# A minibinder on an EfeO-type cupredoxin-like domain

The surface covered by this 74-residue minibinder was built mostly from loops of the target, an EfeO-type cupredoxin-like domain-containing protein from Pseudomonadota. The loops presented hydrophobic side chains, bordered on one side by polar strand residues and on the other by a histidine and an arginine in a helix. All structures and effects on binding described here were computed from predicted interfaces, and none was measured.

Target: MFAWVLLVSVPLAARAADADAQQVTVHLGDYRFQPETIEVVAGRPVELTLVNDDKITPHNFTLKEPAAGLDLSANVSGGQSATLRFTPQTAGTYPLYCNKKLPFMKSHRERGMEAKLVVKPAS

Starting binder: QIDFDKYEDVDDIISQARFMQTIVQKILNGEEDEDEDEDVREARSPDGRKKFIHYFRRFLRELREYLRRRRQQQ

Backbone model:
């Protein structure tokens, strides 16, 4: 006797890009962020697209600034992309880095994989 | 004695494991690429390769145990 389990297809709800969000693309690769200075405006949503241009090496975007309400982290496997969405509230300049490290080797940050997020005041 | 709690989540741990597996496969297959990543180059070095392979085997063993414990808690 069959127990027939109906597999219900989960609809793919594509999330539309927020037309009013600040659209920013950052490339990761060769132990660098490109650009190394990322400019956004306070009070407006940011949609940050992270593109890993390396074939196999994973990278990451890490920004930890609790006083400014920024706690951002995204892993991006080699050849993949990821999206971060956030709304910065406080103007300032905030350091960020890749947190990846293999044992016995320099971390990606130690190899120079750092950048900064510049949040400009709202006009 | 690998600290899996330093990783963001299980997917982060698996991603690290897959990257290391790719490196070990390149070492064992003798694959060399002049443009290869500095991490890969250093792991393949004569001084690095044995330590890296030994670490990877330990990483996989401890990861299996970690994942088994997590399944039992669910």
């Amino acid at each position: 006797m069959f127990a027939w389990v109906l597999l219900v297809s989960v609809p793919l709800a594509a999330r539309a890009a927020d037309a009013d969000a600040q659209q920013v693309t950052v490339h990761l690769g060769d132990y660098r962020f490109q650009p190394e200075t990322i400019e956004v405006v306070a009070g407006r949503p940011v949609e940050l697209t992270l593109v890993n241009d390396d074939k196999i090496t994973p990278h990451n975007f890490t920004l930890k600034e609790p006083a400014a309400g920024l706690d951002l982290s995204a892993n991006v496997s080699g050849g993949q992309s990821a999206t971060l969405r956030f709304t910065p509230q406080t103007a300032g300049t905030y350091p960020l880095y890749c947190n990846k490290k293999l044992p016995f080797m320099k971390s990606h940050r130690e190899r120079g994989m750092e950048a900064k997020l510049v949040v400009k005041p709202a006009s | 004695q690998i600290d899996f709690d330093k990783y963001e989540d299980v997917d982060d741990i698996i991603s690290q494991a897959r990257f290391m597996q790719t490196i070990v496969q390149k070492i064992l297959n003798g694959e060399e690429d002049e443009d290869e990543d500095e991490d890969v180059r250093e792991a393949r070095s004569p001084d690095g390769r044995k330590k890296f392979i030994h670490y990877f085997r330990r990483f996989l063993r401890e990861l299996r145990e970690y994942l088994r414990r997590r399944r039992q808690q669910q």

In the starting model, Phe19 of the binder's first helix lay against the target's Ile56, Thr57, Pro58 and Leu102. Acidic residues in and just before the second helix faced target Tyr31, His108 and Arg111, while the third helix covered the target's Leu102 to Met105. Each mutant was compared with its parent, the best design up to that point.

## 1. D12E, Q16E, F19K

Together, D12E, Q16E and F19K were predicted to be strongly deleterious. In the parent's first helix, Asp12 had engaged target Asn75 and Lys100, Gln16 had hydrogen-bonded to the backbone of target Lys101, and Phe19 had covered a largely nonpolar patch. The mutant could not be placed reliably. Burying a lysine was plausibly costly, but the three effects could not be separated.

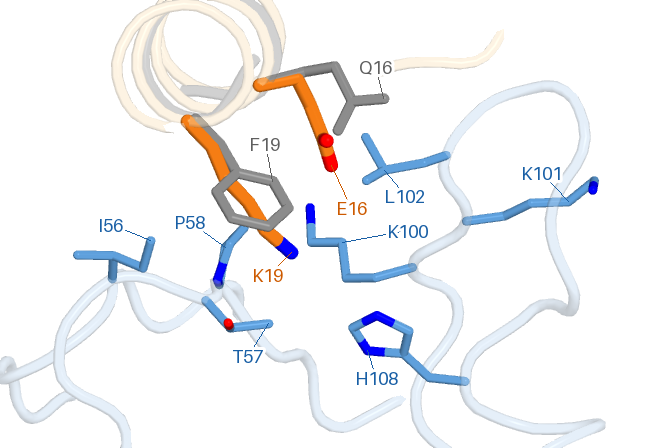
F19K and Q16E, laid onto the parent's pose near target Pro58, Lys101 and Leu102, with old side chains gray, new ones orange and target residues blue. These views use one predicted model apiece and draw its polar contacts as dashes; the discussion ignores those that don't recur across predictions.

## 2. D39E

With D39E, the modelled interface improved. Glu39, in the binder's second helix, kept the aspartate's hydrogen bonds to target Tyr31 and His108 and its packing against Tyr31 and Leu102, and added packing against Met105 and His108. The extra methylene probably gave a closer fit, outweighing the loss of a salt bridge to target Arg111 and of some contacts made by binder Asp37. This mutant became the parent.

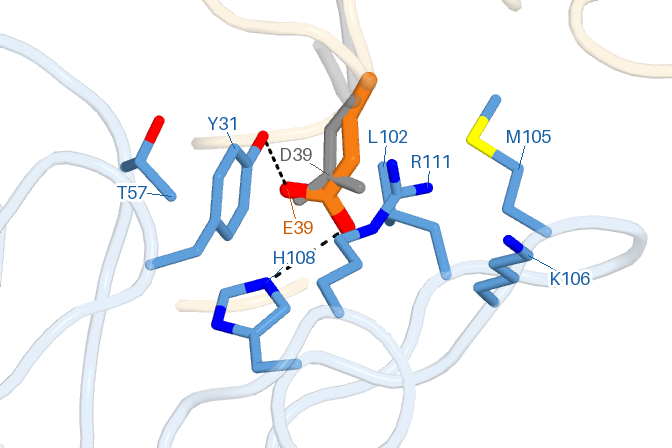
D39E among target Tyr31, Leu102, Met105, His108 and Arg111.

## 3. E8R

E8R brought a large predicted loss. Glu8, in a loop ahead of the binder's first helix, had hydrogen-bonded to target Asn75; with arginine there, no dependable binding mode emerged. A longer, positive side chain that donates hydrogen bonds may have been a poor replacement for an acceptor.

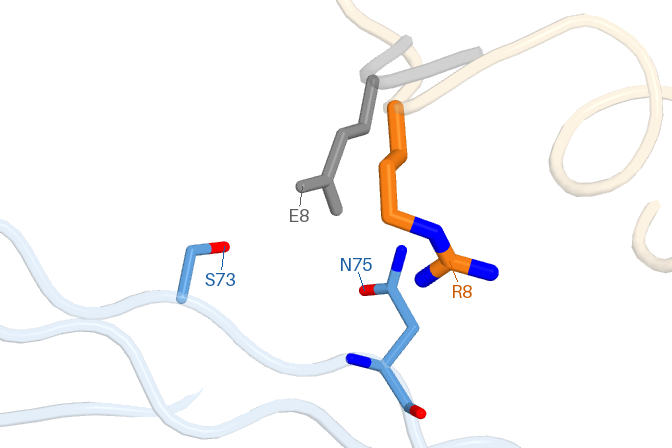
E8R, laid onto the parent's pose beside target Ser73 and Asn75.

## 4. F19I

The modelled interface deteriorated sharply with F19I. Of the target residues beneath the binder's phenyl ring, Ile56, Thr57, Pro58 and Leu102, isoleucine reached only Pro58. Binder Glu8 and Asp12 also lost their hydrogen bonds to target Asn75, and new contacts elsewhere did not compensate. Hydrophobicity alone seemed insufficient without the breadth of the ring.

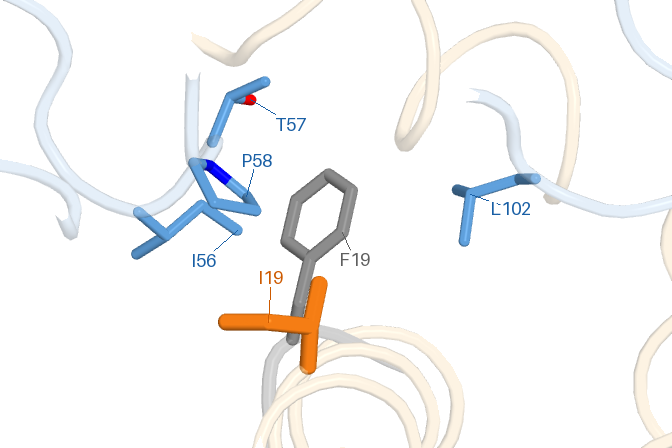
F19I against target Ile56, Thr57, Pro58 and Leu102.

## 5. V40M

V40M was predicted to be highly deleterious. Val40, in the binder's second helix, had only grazed target Ile56, and methionine found no lasting partner. Elsewhere, binder Gln16 lost its bond to the target's Lys101 backbone, and binder Phe19 lost touch with target Leu102. The damage appeared indirect, perhaps arising from altered packing within the binder.

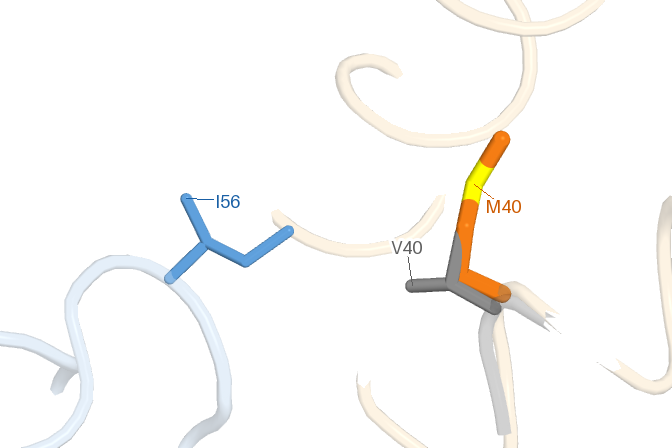
V40M near target Ile56.

## 6. E8D

E8D was predicted to be neutral. The binder's shorter aspartate kept the hydrogen bond to target Asn75 and added one to Ser73, without a clear benefit. Either carboxylate apparently suited this polar edge, and the parent's glutamate was retained.

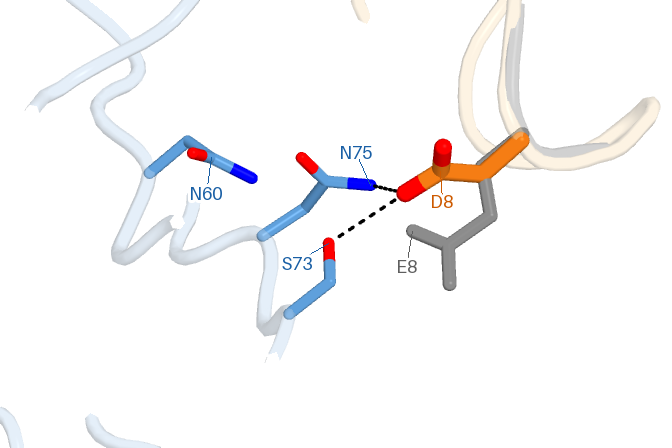
E8D beside target Asn60, Ser73 and Asn75.

## 7. D37E, E39M, E42K

A large predicted loss followed D37E, E39M and E42K. In the binder, Glu37 lost the aspartate's hydrogen bond to target Thr57, Met39 packed only against target Met105, and Lys42 gave up the glutamate's salt bridge to target Arg111. The binder shifted, and its Glu38 also parted from target Tyr31 and Arg111. Replacing two acids near an arginine, one with a positive residue, probably disfavored the original pose.

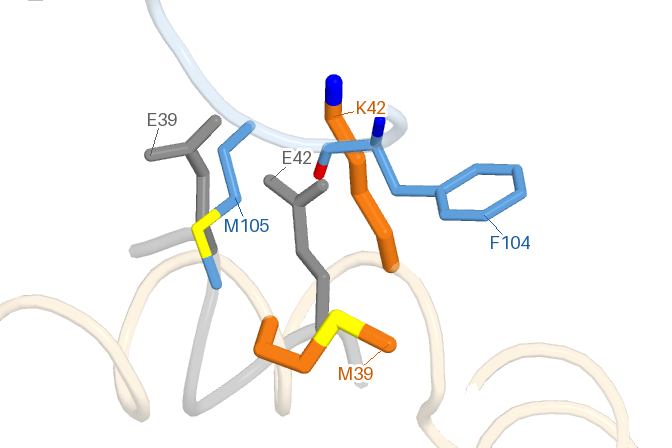
E39M and E42K near target Phe104 and Met105, with the old binder laid onto the new pose.

## 8. F19Y

F19Y proved strongly deleterious in the prediction. Binder Phe19 had fitted against target Ile56, Thr57, Pro58 and Leu102, yet adding a single hydroxyl left the complex without a credible arrangement. The site may have offered that group neither room nor a hydrogen-bonding partner.

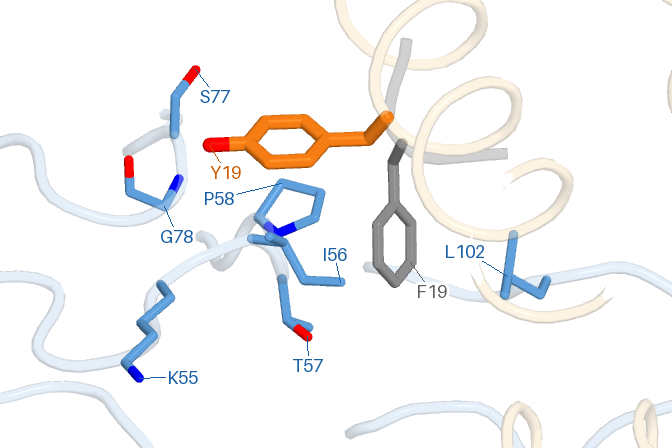
F19Y, laid onto the parent's pose near target Ile56, Thr57, Pro58 and Leu102.

## 9. S15V, E38A, E39M

Combining S15V, E38A and E39M made the modelled interface deteriorate markedly. Binder Val15 packed against target Pro58, which serine had scarcely reached. However, Ala38 lost the glutamate's hold on target Tyr31 and Arg111, and Met39, though well packed, no longer hydrogen-bonded to target Tyr31 or His108. Nonpolar contact seemed a poor exchange for this polar network.

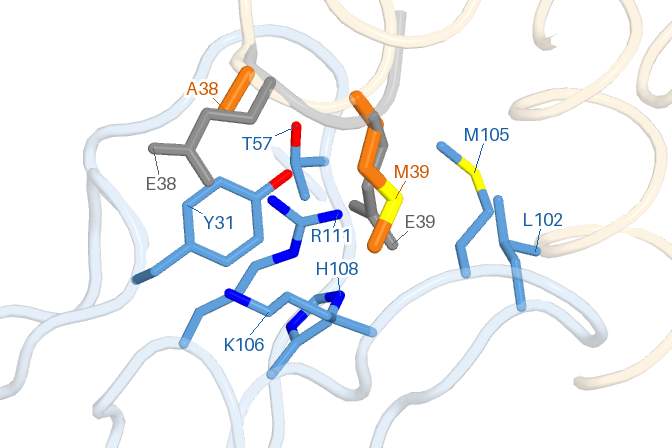
E39M and E38A near target Tyr31, Met105, His108 and Arg111.

## 10. Q16W

Q16W gave a predicted loss. The binder's new indole lay against target Pro58, Lys100, Lys101 and Leu102, but the glutamine's hydrogen bond to the Lys101 backbone disappeared, as did the packing of binder Phe52 against target Met105. A well-placed amide was apparently worth more than a larger contact surface.

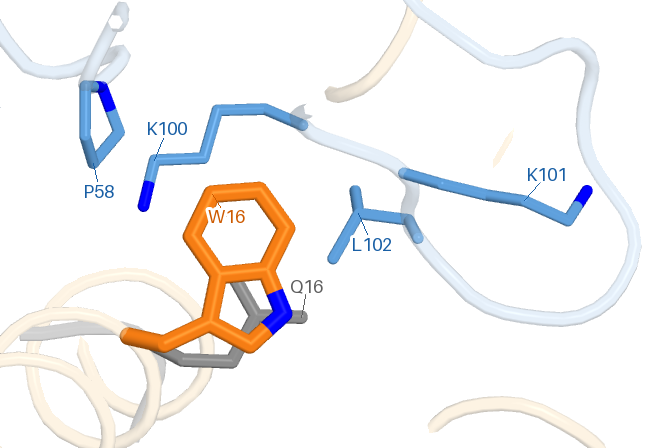
Q16W against target Pro58, Lys100, Lys101 and Leu102.

## 11. E8T, S15H, E42I

The set E8T, S15H and E42I was predicted to be severely deleterious. It removed the binder carboxylates that had engaged target Asn75 and Arg111, and put a ring where serine had just brushed target Pro58 and Ser77. No trustworthy pose remained from which to apportion the loss.

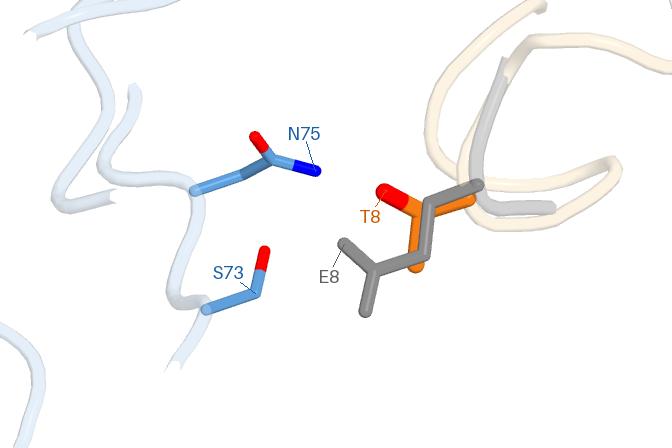
E8T, laid onto the parent's pose beside target Ser73 and Asn75.

## 12. E8I, E38D, E39Y

With E8I, E38D and E39Y, the predicted loss was large. Binder Ile8 packed on the target's strands instead of hydrogen-bonding to Asn75, and the shorter Asp38 hardly reached target Arg111. Binder Tyr39 bonded to the backbone of target Lys106 in place of Tyr31 and His108. Neither position 38 nor 39 now held target Tyr31, which may have contributed.

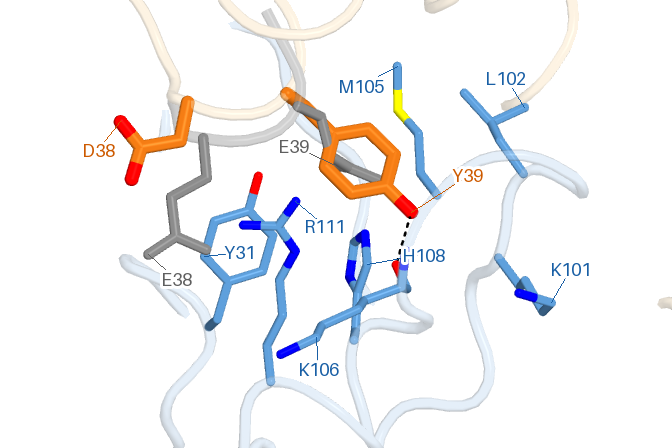
E39Y and E38D near target Tyr31, Lys106, His108 and Arg111.

## 13. F19L, K26M, E38Y

The modelled interface deteriorated under F19L, K26M and E38Y. Binder Leu19, like isoleucine before it, touched only target Pro58, while Met26 stayed as marginal to target Ile56 as lysine had been. Binder Tyr38 packed against target Asp30 and Tyr31 but gave up the salt bridge to Arg111. New contacts from the binder's loop to target Asp54 and Lys55 did not appear to offset these losses.

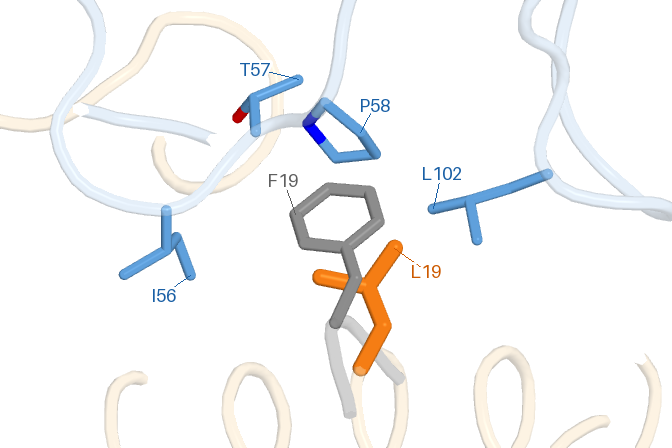
F19L against target Ile56, Thr57, Pro58 and Leu102.

## 14. D12H, T22F, K26M

D12H, T22F and K26M were jointly predicted to be very deleterious. Along the binder's first helix, His12 kept the hydrogen bond to target Asn75 but not the salt bridge to Lys100, Phe22 replaced threonine against target Ile56, and Met26 made no persistent contact. Binder Phe19 lost Ile56, suggesting that the new ring had crowded it.

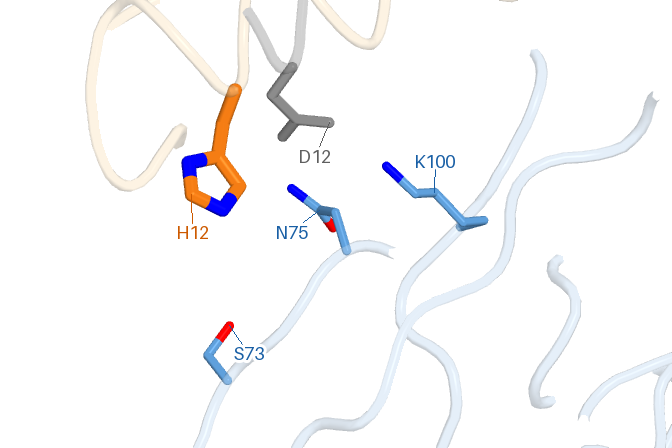
D12H near target Ser73, Asn75 and Lys100.

## 15. D12A, S15I, D37P

D12A, S15I and D37P produced a predicted gain. Binder Ala12 gave up the aspartate's bonds to target Asn75 and Lys100, while Ile15 packed against target Pro58, which serine had only skimmed. In the binder's loop, Pro37 traded a hydrogen bond to target Thr57 for packing against Ile56, and removed a negative charge near target Asp54. Binder Glu8 gained a bond to target Asn99, although Glu39 lost its backbone bond to target Tyr31 and its packing against His108.

Better nonpolar coverage and less repulsion were plausible causes, but no substitution was tested alone. All three were carried into the new parent.

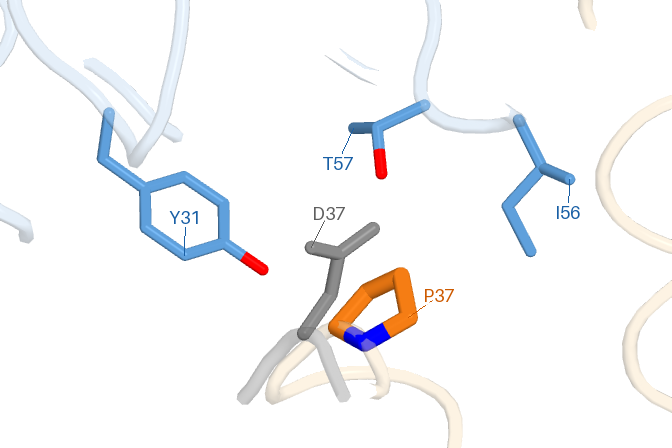
D37P near target Tyr31, Ile56 and Thr57.

## 16. P37Y

P37Y was predicted to be deleterious. Binder Tyr37 preserved the packing against target Ile56 and added contact with Asp54 and a hydrogen bond to the Lys55 backbone. These contacts did not explain the loss; proline may have helped by restraining the loop.

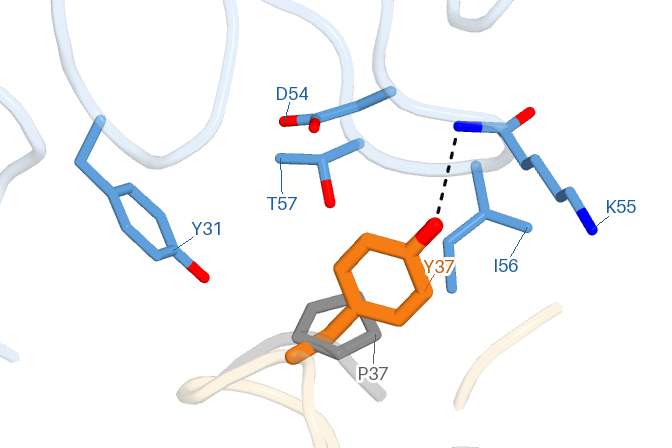
P37Y beside target Asp54, Lys55 and Ile56.

## 17. A12I, T22I, E39T

A steep predicted loss accompanied A12I, T22I and E39T, and the binder's placement became uncertain. Its Ala12 had lain at the fringe of target Asn75, and Thr22 against target Ile56. Threonine was probably too short to reproduce the bonds from binder Glu39 to target Tyr31 and His108, though either isoleucine could also have contributed.

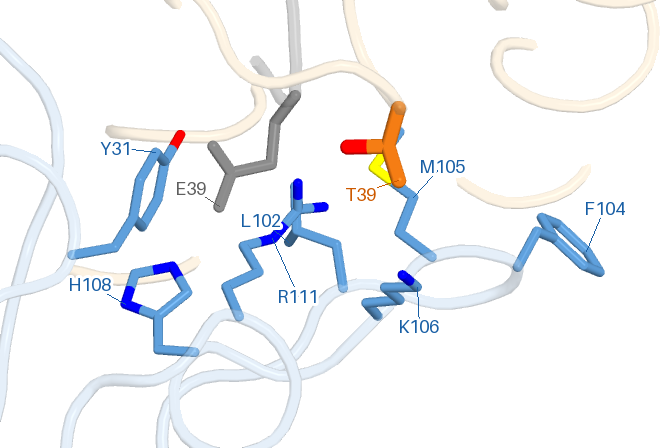
E39T, laid onto the parent's pose near target Tyr31, Met105 and His108.

## What the target asked of a binder

The best design was mutant 15, carrying D12A, S15I, D37P and D39E. Its interface was predicted with confidence and was greatly improved over the starting model.

Final binder: QIDFDKYEDVDAIIIQARFMQTIVQKILNGEEDEDEPEEVREARSPDGRKKFIHYFRRFLRELREYLRRRRQQQ

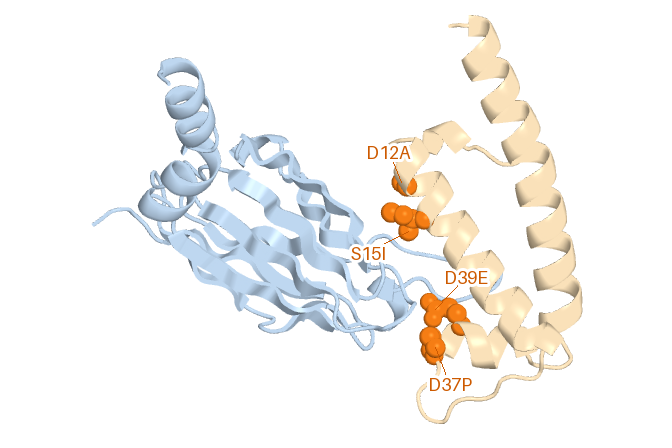
The final complex, with the target pale blue, the binder pale orange and side chains that differ from the start as orange spheres.

The predictions favored a closely fitted hydrophobic center. Binder position 19 needed phenylalanine to span target Ile56, Thr57, Pro58 and Leu102, with Ile15 and Pro37 adding packing beside it. Binder Met20, Lys51, Phe52 and Tyr55 covered the target's Leu102 to Met105, although they were never varied.

Around that center, the models favored specific polar partners: binder Glu39 for target Tyr31 and His108, Gln16 for the target's Lys101 backbone, and an acid at position 8. Glutamates at binder positions 38 and 42 paired with target Arg111 and were replaced only in combinations, all unfavorable. The salt bridge from position 12 was dispensable in the final combination.

The predictions argued against isoleucine or tyrosine at binder position 19, arginine at 8, and greater bulk at 16, 37 or 40. Added contact was a poor guide when it came at the expense of the phenyl ring's fit or the hydrogen bonds around it.